# Minibinder design against a Polycyclovorans algicola four helix bundle protein

Target: MSTPLALPLAVDACRELIVWMVNELYQFPRSQRYTLGTRIETLLLEVLERLLLSTCARPSEQARHLEPANAKLDLLRHLWRVALEVKAVAPKTHSHAAERLLDIAKQVGGWRRARGAP

Starting binder: MFVETQFDFIDELVELANELNDDEDDDDEDRRRRMRRLRSIRRAVRRVERRVLRLFRQVKELSFFERRLRRLFQRIIRRLSRRVNEQLSSS

Predicted starting complex, target first:
Amino acid sequence: MSTPLALPLAVDACRELIVWMVNELYQFPRSQRYTLGTRIETLLLEVLERLLLSTCARPSEQARHLEPANAKLDLLRHLWRVALEVKAVAPKTHSHAAERLLDIAKQVGGWRRARGAP
Amino acid sequence: MFVETQFDFIDELVELANELNDDEDDDDEDRRRRMRRLRSIRRAVRRVERRVLRLFRQVKELSFFERRLRRLFQRIIRRLSRRVNEQLSSS
């Protein structure tokens, strides 16, 4: 039972979302760009960091890095909803990234369970 | 575009990590072959490190995003080097 395949998918999905998201966050209204937008960008980078640290850890140690990644993903998805609520992002754009964030979260969750996390 | 170029290093680092994880799962391999493979992985990690450092030194000013990415790569490289060195010293 190996998760190397799932991890590369989560890492790829996360880095592709970062590339896409940087442009969208730059288009936030100024009132939210350097507060909410920066927070979202930072969280997404922190998720990537945890996923890569997990990849580079022994399989027995990977869940320890994935727990913070899952927590950061939960907060990130919440802040993305806030971005829609304050109209920093259009509904179609919000739905697109929300789906991609959910996919990443599902992959991280499966990876954590494969490594014995609840 | 600069972000996309930096992510090429992610593919290399993930591949090296997978090679190291596969090595730890293979208990039947000749010790001499295993040591040669570990030294090869160590050399590859060092090559990636030099390329990462060169890339980030080419830029006069790094944004907050770019500085964080550089620190991330350095952390990952350090962890991979530690793992390889531990395996090489554990006989």

All structures and effects on binding described here were computed predictions, not measurements.

## Binder helix 3 near target Cys56

The first candidate carried p.Arg79Gln, where the binder's arginine had rested on target Leu53. Given this replacement, it was expected to surpass the starting design in binding, and it became the template for further changes. Gln79 hydrogen-bonded to the backbone of target Cys56 and lay against Ala57. The shorter, neutral side chain probably suited this uncharged patch.

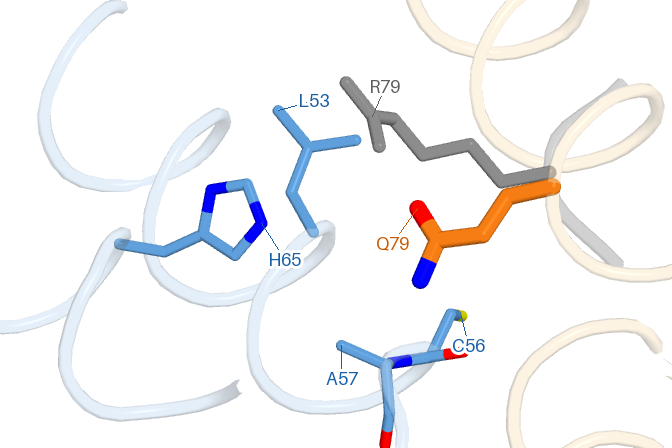
The p.Arg79Gln replacement with target Leu53, Cys56, Ala57 and His65, with the old side chain gray, the new one orange and target residues blue. Dashes in these pictures mark polar contacts in a single prediction; the text counts only contacts that most of the models share.

The next candidate paired p.Arg67Asp, at a position without steady target contact, with p.Ile76Gly, whose isoleucine had touched target Cys56. With both, the binder appeared in prediction to bind less tightly. Gly76 only grazed target Leu53 and Cys56, while the Gln79 hydrogen bond and a salt bridge from binder Glu24 to target Arg58 disappeared. Neither replacement could be blamed individually.

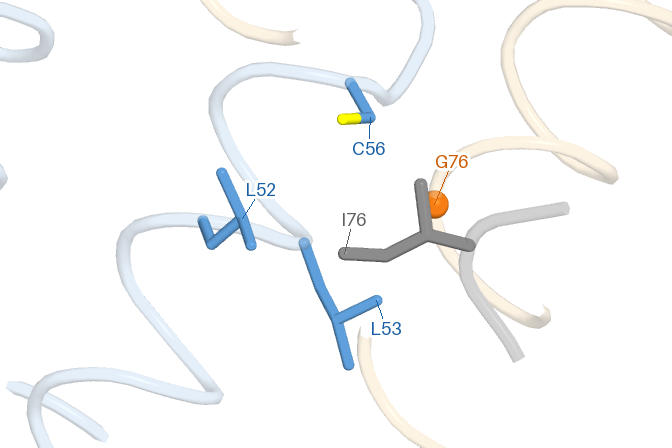
The p.Ile76Gly replacement with target Leu52, Leu53 and Cys56.

## Helix 1 and the charged contacts of helix 3

Another candidate combined p.Phe7Thr, p.Asp11Asn, p.Ala17Val and p.Phe64Leu. Phe7 had lain against target Arg15 and Leu48, Asp11 had paired with target Arg15, Ala17 had touched target Cys56, and Phe64 had brushed target Thr42 and Leu45. Adding these was predicted to make binding much weaker. No reliable complex emerged, possibly because target Arg15 lost both an aromatic neighbor and a countercharge.

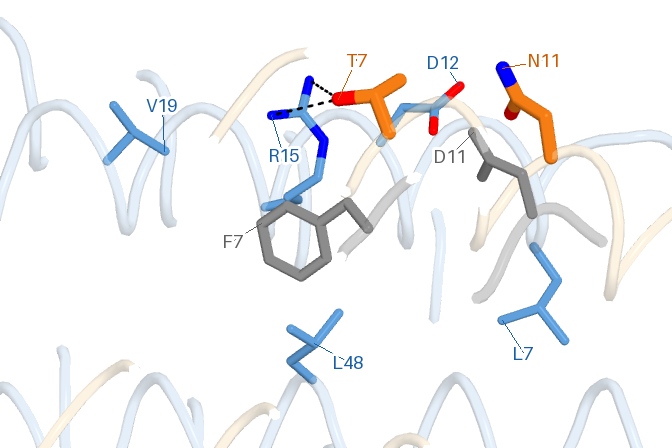
The p.Phe7Thr and p.Asp11Asn replacements with target Leu7, Asp12, Arg15, Val19 and Leu48.

Next, p.Phe7Leu accompanied p.Leu80Ala, p.Arg83Glu and p.Glu86Ile. Besides the Phe7 contacts, the template had Leu80 grazing target Cys56, Arg83 hydrogen-bonding to that cysteine's backbone and lying against target Arg58, and Glu86 pairing with target Arg58. Compared with the template, the set was predicted to reduce affinity sharply. The binder's placement became uncertain. Glutamate at 83 removed a like-charge pairing but could not donate the hydrogen bond, one possible cost among several.

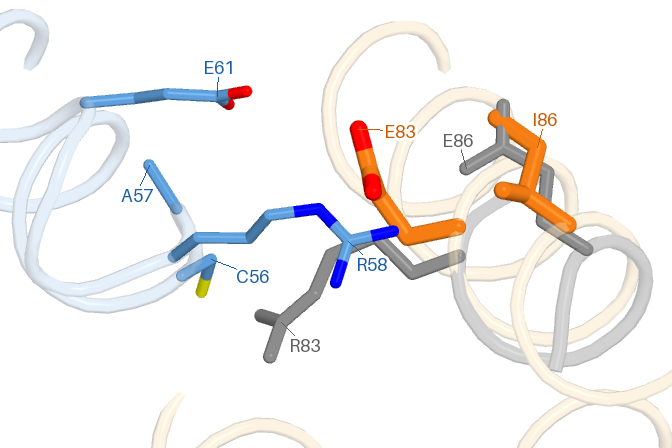
The p.Arg83Glu and p.Glu86Ile replacements, overlaid on the template's pose, with target Cys56, Ala57, Arg58 and Glu61.

The pair p.Leu80Asn and p.Glu86Phe revisited the light contact with target Cys56 and the salt bridge to target Arg58. Following these replacements, the target was expected to be bound far worse than by the template. No dependable arrangement was found. Making a greasy position polar and a charged one aromatic may have disturbed this end of the helix.

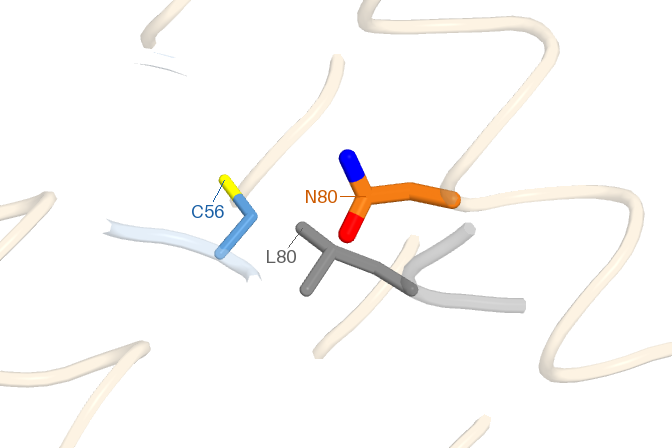
The p.Leu80Asn replacement with target Cys56.

A further candidate carried p.Phe7Trp, p.Leu13Asn, p.Arg68His and p.Arg83Tyr. Phe7 and Arg83 had made the contacts above, Leu13 had skimmed target Cys56, and Arg68 had formed salt bridges with target Glu46 and Glu49. The computed result was a large regression from the template. The binder had no trustworthy position on the target, leaving the cause unresolved, although a mostly neutral histidine would be a poor substitute for arginine between two acids.

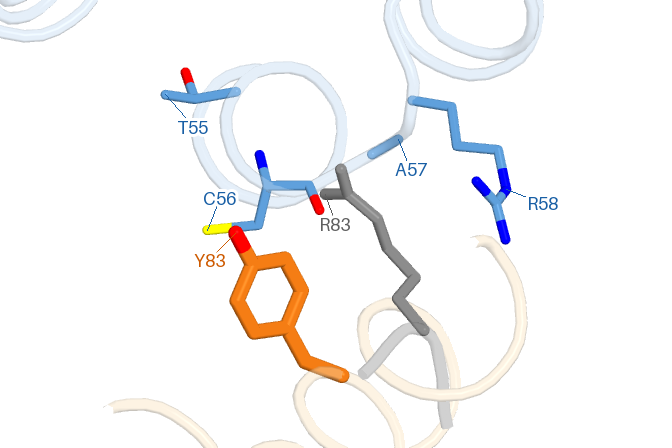
The p.Arg83Tyr replacement, overlaid on the template's pose, with target Thr55, Cys56, Ala57 and Arg58.

Then came p.Ile10Leu, p.Asp22His, p.Arg68Asn and p.Glu86Asn. Ile10 had touched target Leu52, Asp22 had barely reached target Ser2, and Arg68 and Glu86 had held their salt bridges. Given these replacements, the candidate was expected to fall short of the template. Leu10 kept its contact, Asn68 lay on target Leu45, and His22 and Asn86 found no steady partner. The lost charge pairs plausibly outweighed a new one between binder Arg75 and target Glu49.

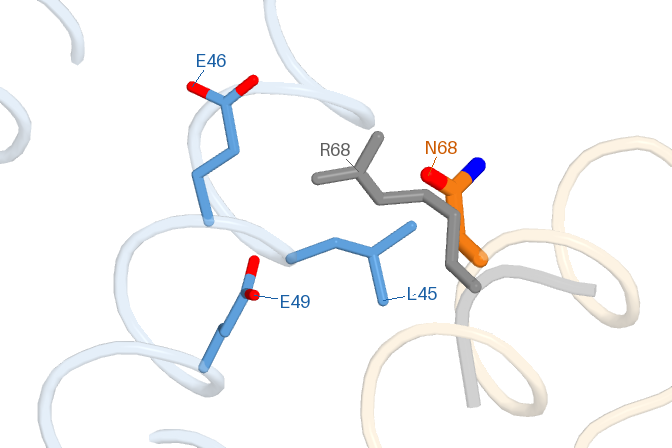
The p.Arg68Asn replacement with target Leu45, Glu46 and Glu49.

## The middle of the interface

The single replacement p.Leu72Asp changed a binder residue that had nestled against target Glu49 and Leu53. With it, the modelled binder appeared to bind far less tightly. No convincing complex formed. Aspartate probably removed nonpolar packing while bringing a negative charge up against the target's glutamate.

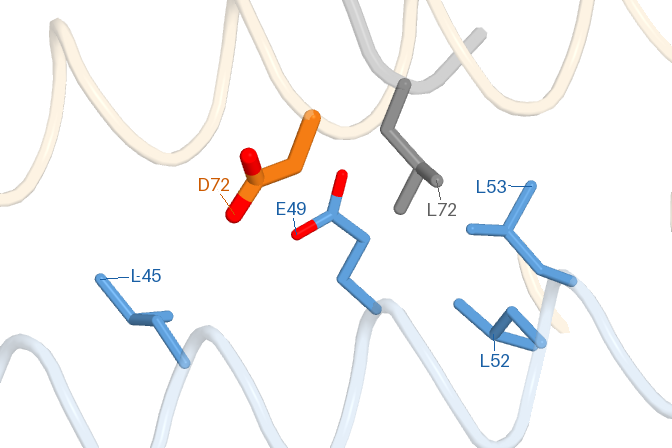
The p.Leu72Asp replacement with target Leu45, Glu49, Leu52 and Leu53.

Another candidate isolated p.Leu13Asn, where the leucine had only skimmed target Cys56. Adding it was predicted to make binding much weaker. The binder could not be placed reliably, which so slight a contact did not explain. Leu13 may have supported the binder's own fold, and asparagine is both more polar and less comfortable in a helix.

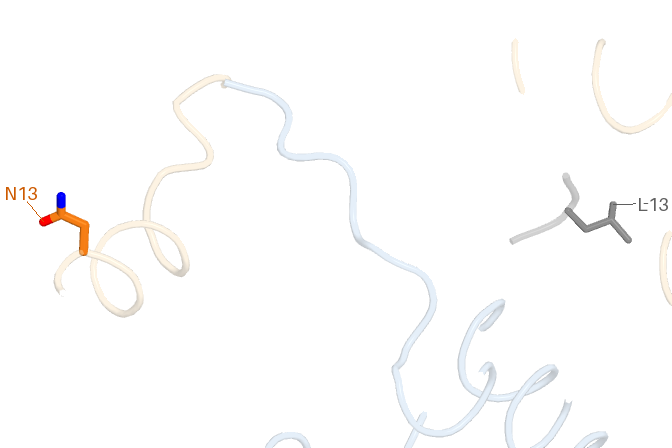
The p.Leu13Asn replacement, overlaid on the template's pose.

Next, p.Leu72Ile was paired with p.Ile76Gly, altering the residue against target Glu49 and Leu53 and the one against target Cys56. Compared with the template, the pair was predicted to enhance affinity greatly, and this candidate became the template. Ile72 met target Glu49 and Leu52, while Gly76 again made only glancing contact. Binder Phe7 gained target Val19, and binder Ile10 moved from target Leu52 to Arg15 and Leu48, although the Gln79 hydrogen bond was lost. The helices may have settled more favorably. Since Gly76 had fared worse alongside Asp67, its value seemed to depend on context, and neither replacement earned sole credit.

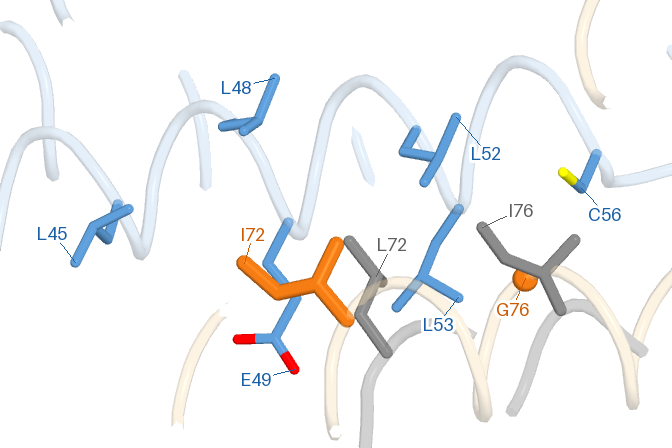
The p.Leu72Ile and p.Ile76Gly replacements with target Leu45, Leu48, Glu49, Leu52, Leu53 and Cys56.

The replacement p.Phe73Leu removed a ring that had just reached target Leu52. Following it, the target was expected to be bound about as well as by the template, which was retained. Leu73 had no steady target contact, and binder Ile10 returned to target Leu52. The ring apparently contributed little.

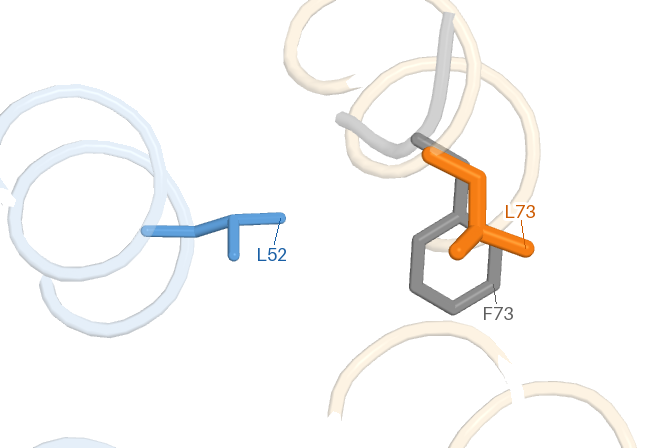
The p.Phe73Leu replacement with target Leu52.

## The flanks of the interface

One candidate combined p.Asn21Glu, p.Lys60Gly, p.Phe65Leu and p.Phe73Leu. Asn21 had touched target Pro59, Lys60 had sat in a loop without steady contact, Phe65 had covered target Ile18, Val22, Glu41 and Leu45, and Phe73 had grazed target Leu52. The computed result was an improvement, and all four entered the template. Glu21 formed a salt bridge with target Arg115, Leu65 retained only target Leu45, and Gly60 and Leu73 stayed clear. Binder Phe64 gained target Glu41, and binder Arg83 gained a hydrogen bond to the backbone of target Thr55. The new polar contacts may have helped, but only p.Phe73Leu had been tested alone, with little effect.

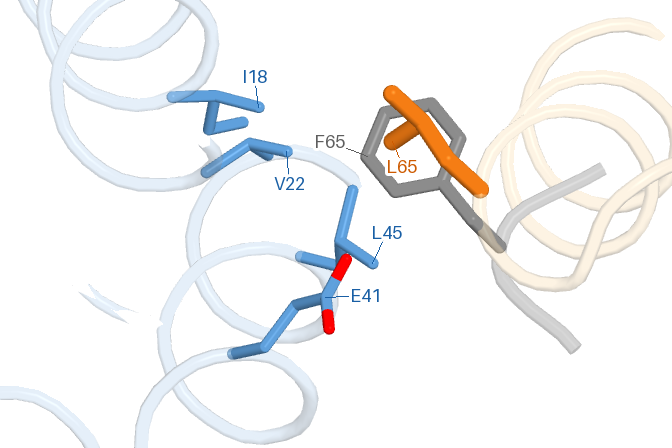
The p.Phe65Leu replacement with target Ile18, Val22, Glu41 and Leu45.

The following candidate carried p.Arg68Lys, p.Leu69Met, p.Ile72Val and p.Gln79Met. Arg68 had paired with target Glu46, and it and Ile72 had touched target Leu45. Ile72 had also met target Glu49, Leu69 had brushed target Leu45 and Leu48, and Gln79 had rested on target Cys56 and Ala57. Given these replacements, the candidate was expected to fall far short of the template. Met69, Val72 and Met79 all found nonpolar partners, but Lys68 did not pair with target Glu46. Binder Arg71 also lost its salt bridge to target Glu49, and Arg83 its bond to target Thr55. Extra packing apparently could not make up for these polar contacts.

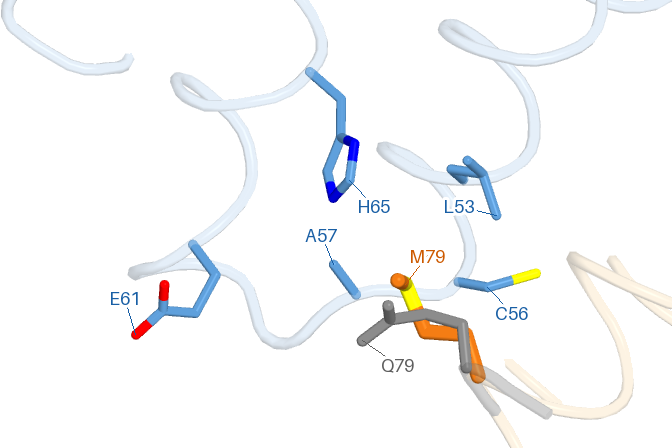
The p.Gln79Met replacement with target Leu53, Cys56, Ala57, Glu61 and His65.

The replacement p.Asp11Gly removed an acid that had paired with target Arg15 while sitting near the like charge of target Asp12. With it, the modelled binder appeared to bind less tightly. Gly11 merely brushed target Ala6 and Leu7, and binder Ile10 and Leu13 left target Leu52. The salt bridge was probably worth more than the repulsion cost, though glycine may also have loosened the helix.

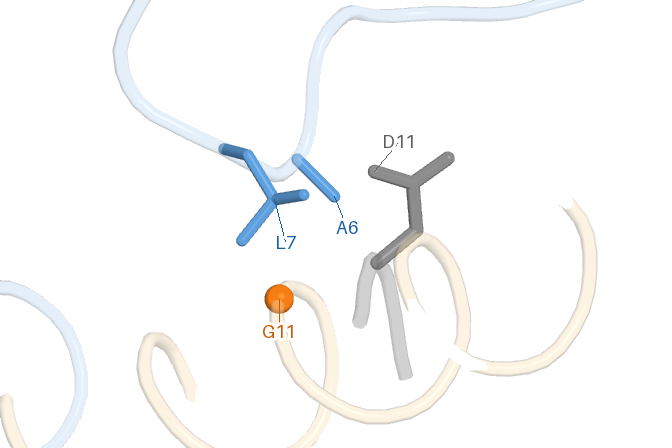
The p.Asp11Gly replacement, with the template overlaid on the new pose, beside target Ala6 and Leu7.

Next, p.Glu4Asp and p.Arg39Lys changed two binder residues without steady target contact. Adding them was predicted to leave binding about the same, and the template was kept. Neither new residue engaged the target, so the lack of effect fitted charge-preserving changes outside the contact surface.

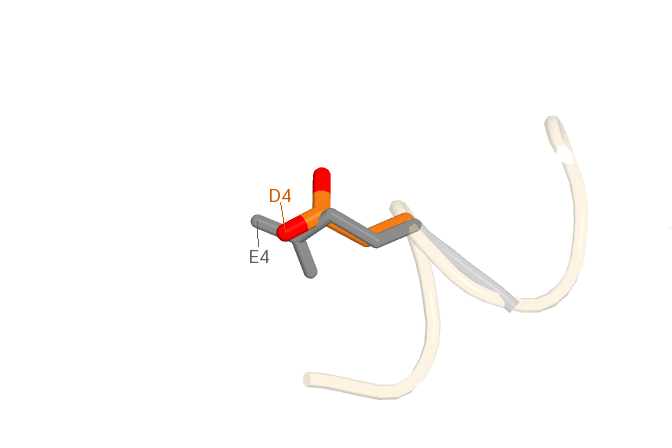
The p.Glu4Asp replacement.

Another candidate paired p.Phe64Arg with p.Arg83Thr. Phe64 had lain on target Glu41, and Arg83 had hydrogen-bonded to the backbone of target Thr55, Cys56 and Ala57 while leaning on Arg58. Compared with the template, the pair was predicted to reduce affinity sharply. The binder shifted, and neither new residue held a contact. Threonine was probably too short to reach that backbone, although the change at 64 may have shared the blame.

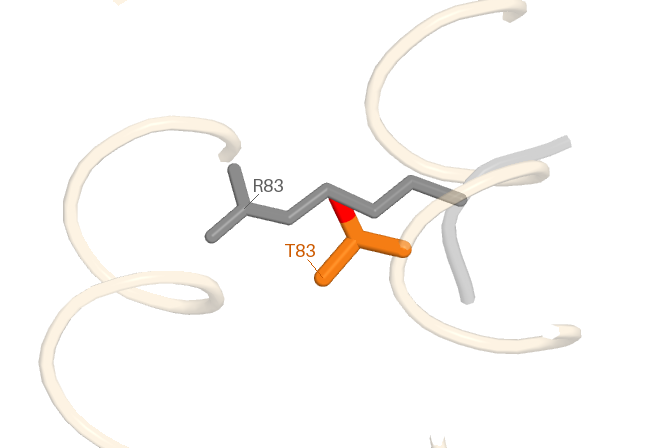
The p.Arg83Thr replacement, with the template overlaid on the new pose.

## The face of helix 1

A candidate combined p.Phe7Ala, p.Val14Ala, p.Glu21Arg and p.Leu69Lys. Phe7 had touched target Arg15 and Val19, Val14 had touched target Pro8 and Thr55, Glu21 had paired with target Arg115, and Leu69 had brushed target Leu45 and Leu48. Following these replacements, the target was expected to be bound far worse. No reliable complex emerged. Smaller side chains, a reversed charge and a lysine near leucines were all plausible causes.

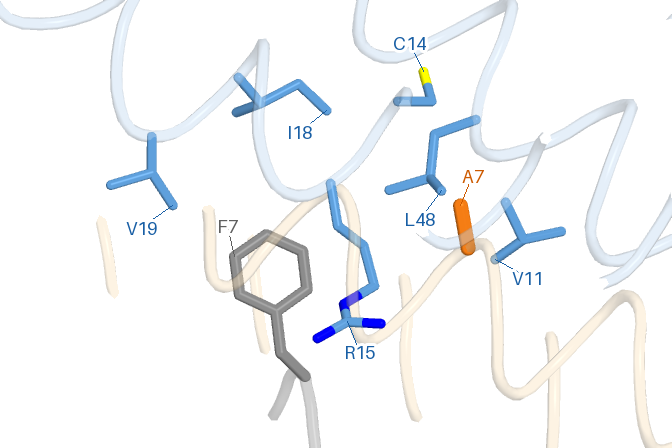
The p.Phe7Ala replacement, overlaid on the template's pose, with target Val11, Arg15, Ile18, Val19 and Leu48.

Then p.Leu13Met, p.Ala17Leu and p.Asn18Tyr joined p.Arg75Glu on helix 3. Leu13 had rested on target Leu52, Ala17 on target Thr55, and Asn18 lightly on target Pro8. Arg75 had paired with target Glu49 and touched Leu53. The computed result was a large regression. In a shifted pose, Tyr18 hydrogen-bonded to target Gln62 and Arg115, but Met13 and Leu17 lost contact, and neither Glu75 nor binder Arg71 paired with target Glu49. Charge repulsion and added bulk may have displaced the helices.

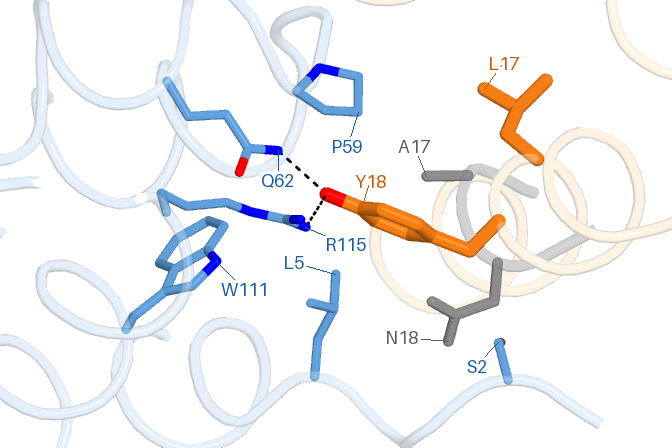
The p.Asn18Tyr and p.Ala17Leu replacements, with the template overlaid on the new pose, near target Ser2, Leu5, Pro59, Gln62, Trp111 and Arg115.

The pair p.Leu13Phe and p.Ala17Pro changed the same residues facing target Leu52 and Thr55. Given both, the candidate was expected to fall far short of the template. Its placement was uncertain. Proline probably disrupted helix 1, though the larger ring at 13 was not tested separately.

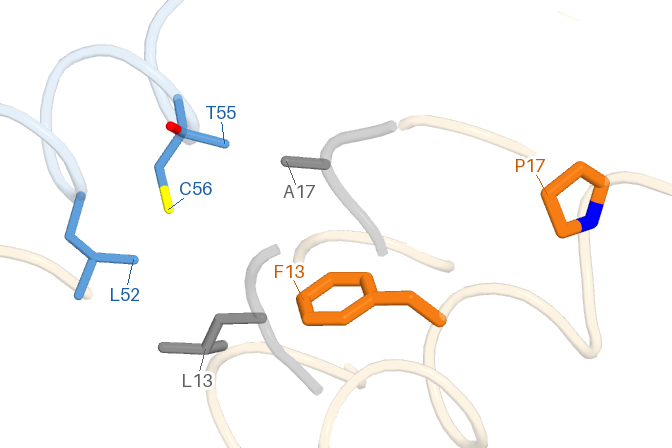
The p.Leu13Phe and p.Ala17Pro replacements, overlaid on the template's pose, with target Leu52, Thr55 and Cys56.

## The complete interface

The best design carried p.Asn21Glu, p.Lys60Gly, p.Phe65Leu, p.Leu72Ile, p.Phe73Leu, p.Ile76Gly and p.Arg79Gln. It was predicted to bind far better than the starting design, with a confidently modelled interface.

Final binder: MFVETQFDFIDELVELANELEDDEDDDDEDRRRRMRRLRSIRRAVRRVERRVLRLFRQVGELSFLERRLRRILQRGIRQLSRRVNEQLSSS

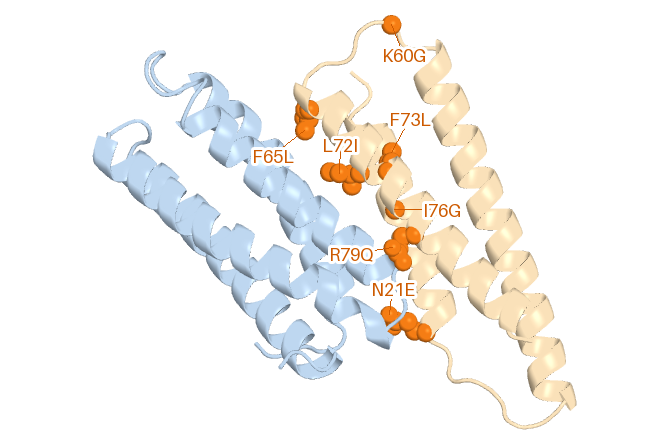
The final complex, with the target pale blue, the binder pale orange and side chains that differ from the start as orange spheres.

On binder helix 1, the predictions favored a nonpolar face: Phe7 against target Arg15 and Val19, Ile10 and Leu13 against target Leu52, and compact Val14 and Ala17 against target Thr55. Acids at 11 and 21 complemented target Arg15 and Arg115.

On helix 3, they favored arginines at 68, 71 and 75 facing target Glu46 and Glu49, with Leu65 and Ile72 covering target Leu45 and Gly76 accompanying Ile72. Near target Cys56, they favored neutral Gln79, nonpolar Leu80 and a long hydrogen-bond donor, Arg83, reaching the target's backbone.

The clearest changes to avoid, each tested alone, were aspartate at 72, asparagine at 13 and glycine at 11. Combined replacements also suggested caution about changing Phe7 or Arg83, removing positive charge opposite the target's glutamates, or putting proline in helix 1.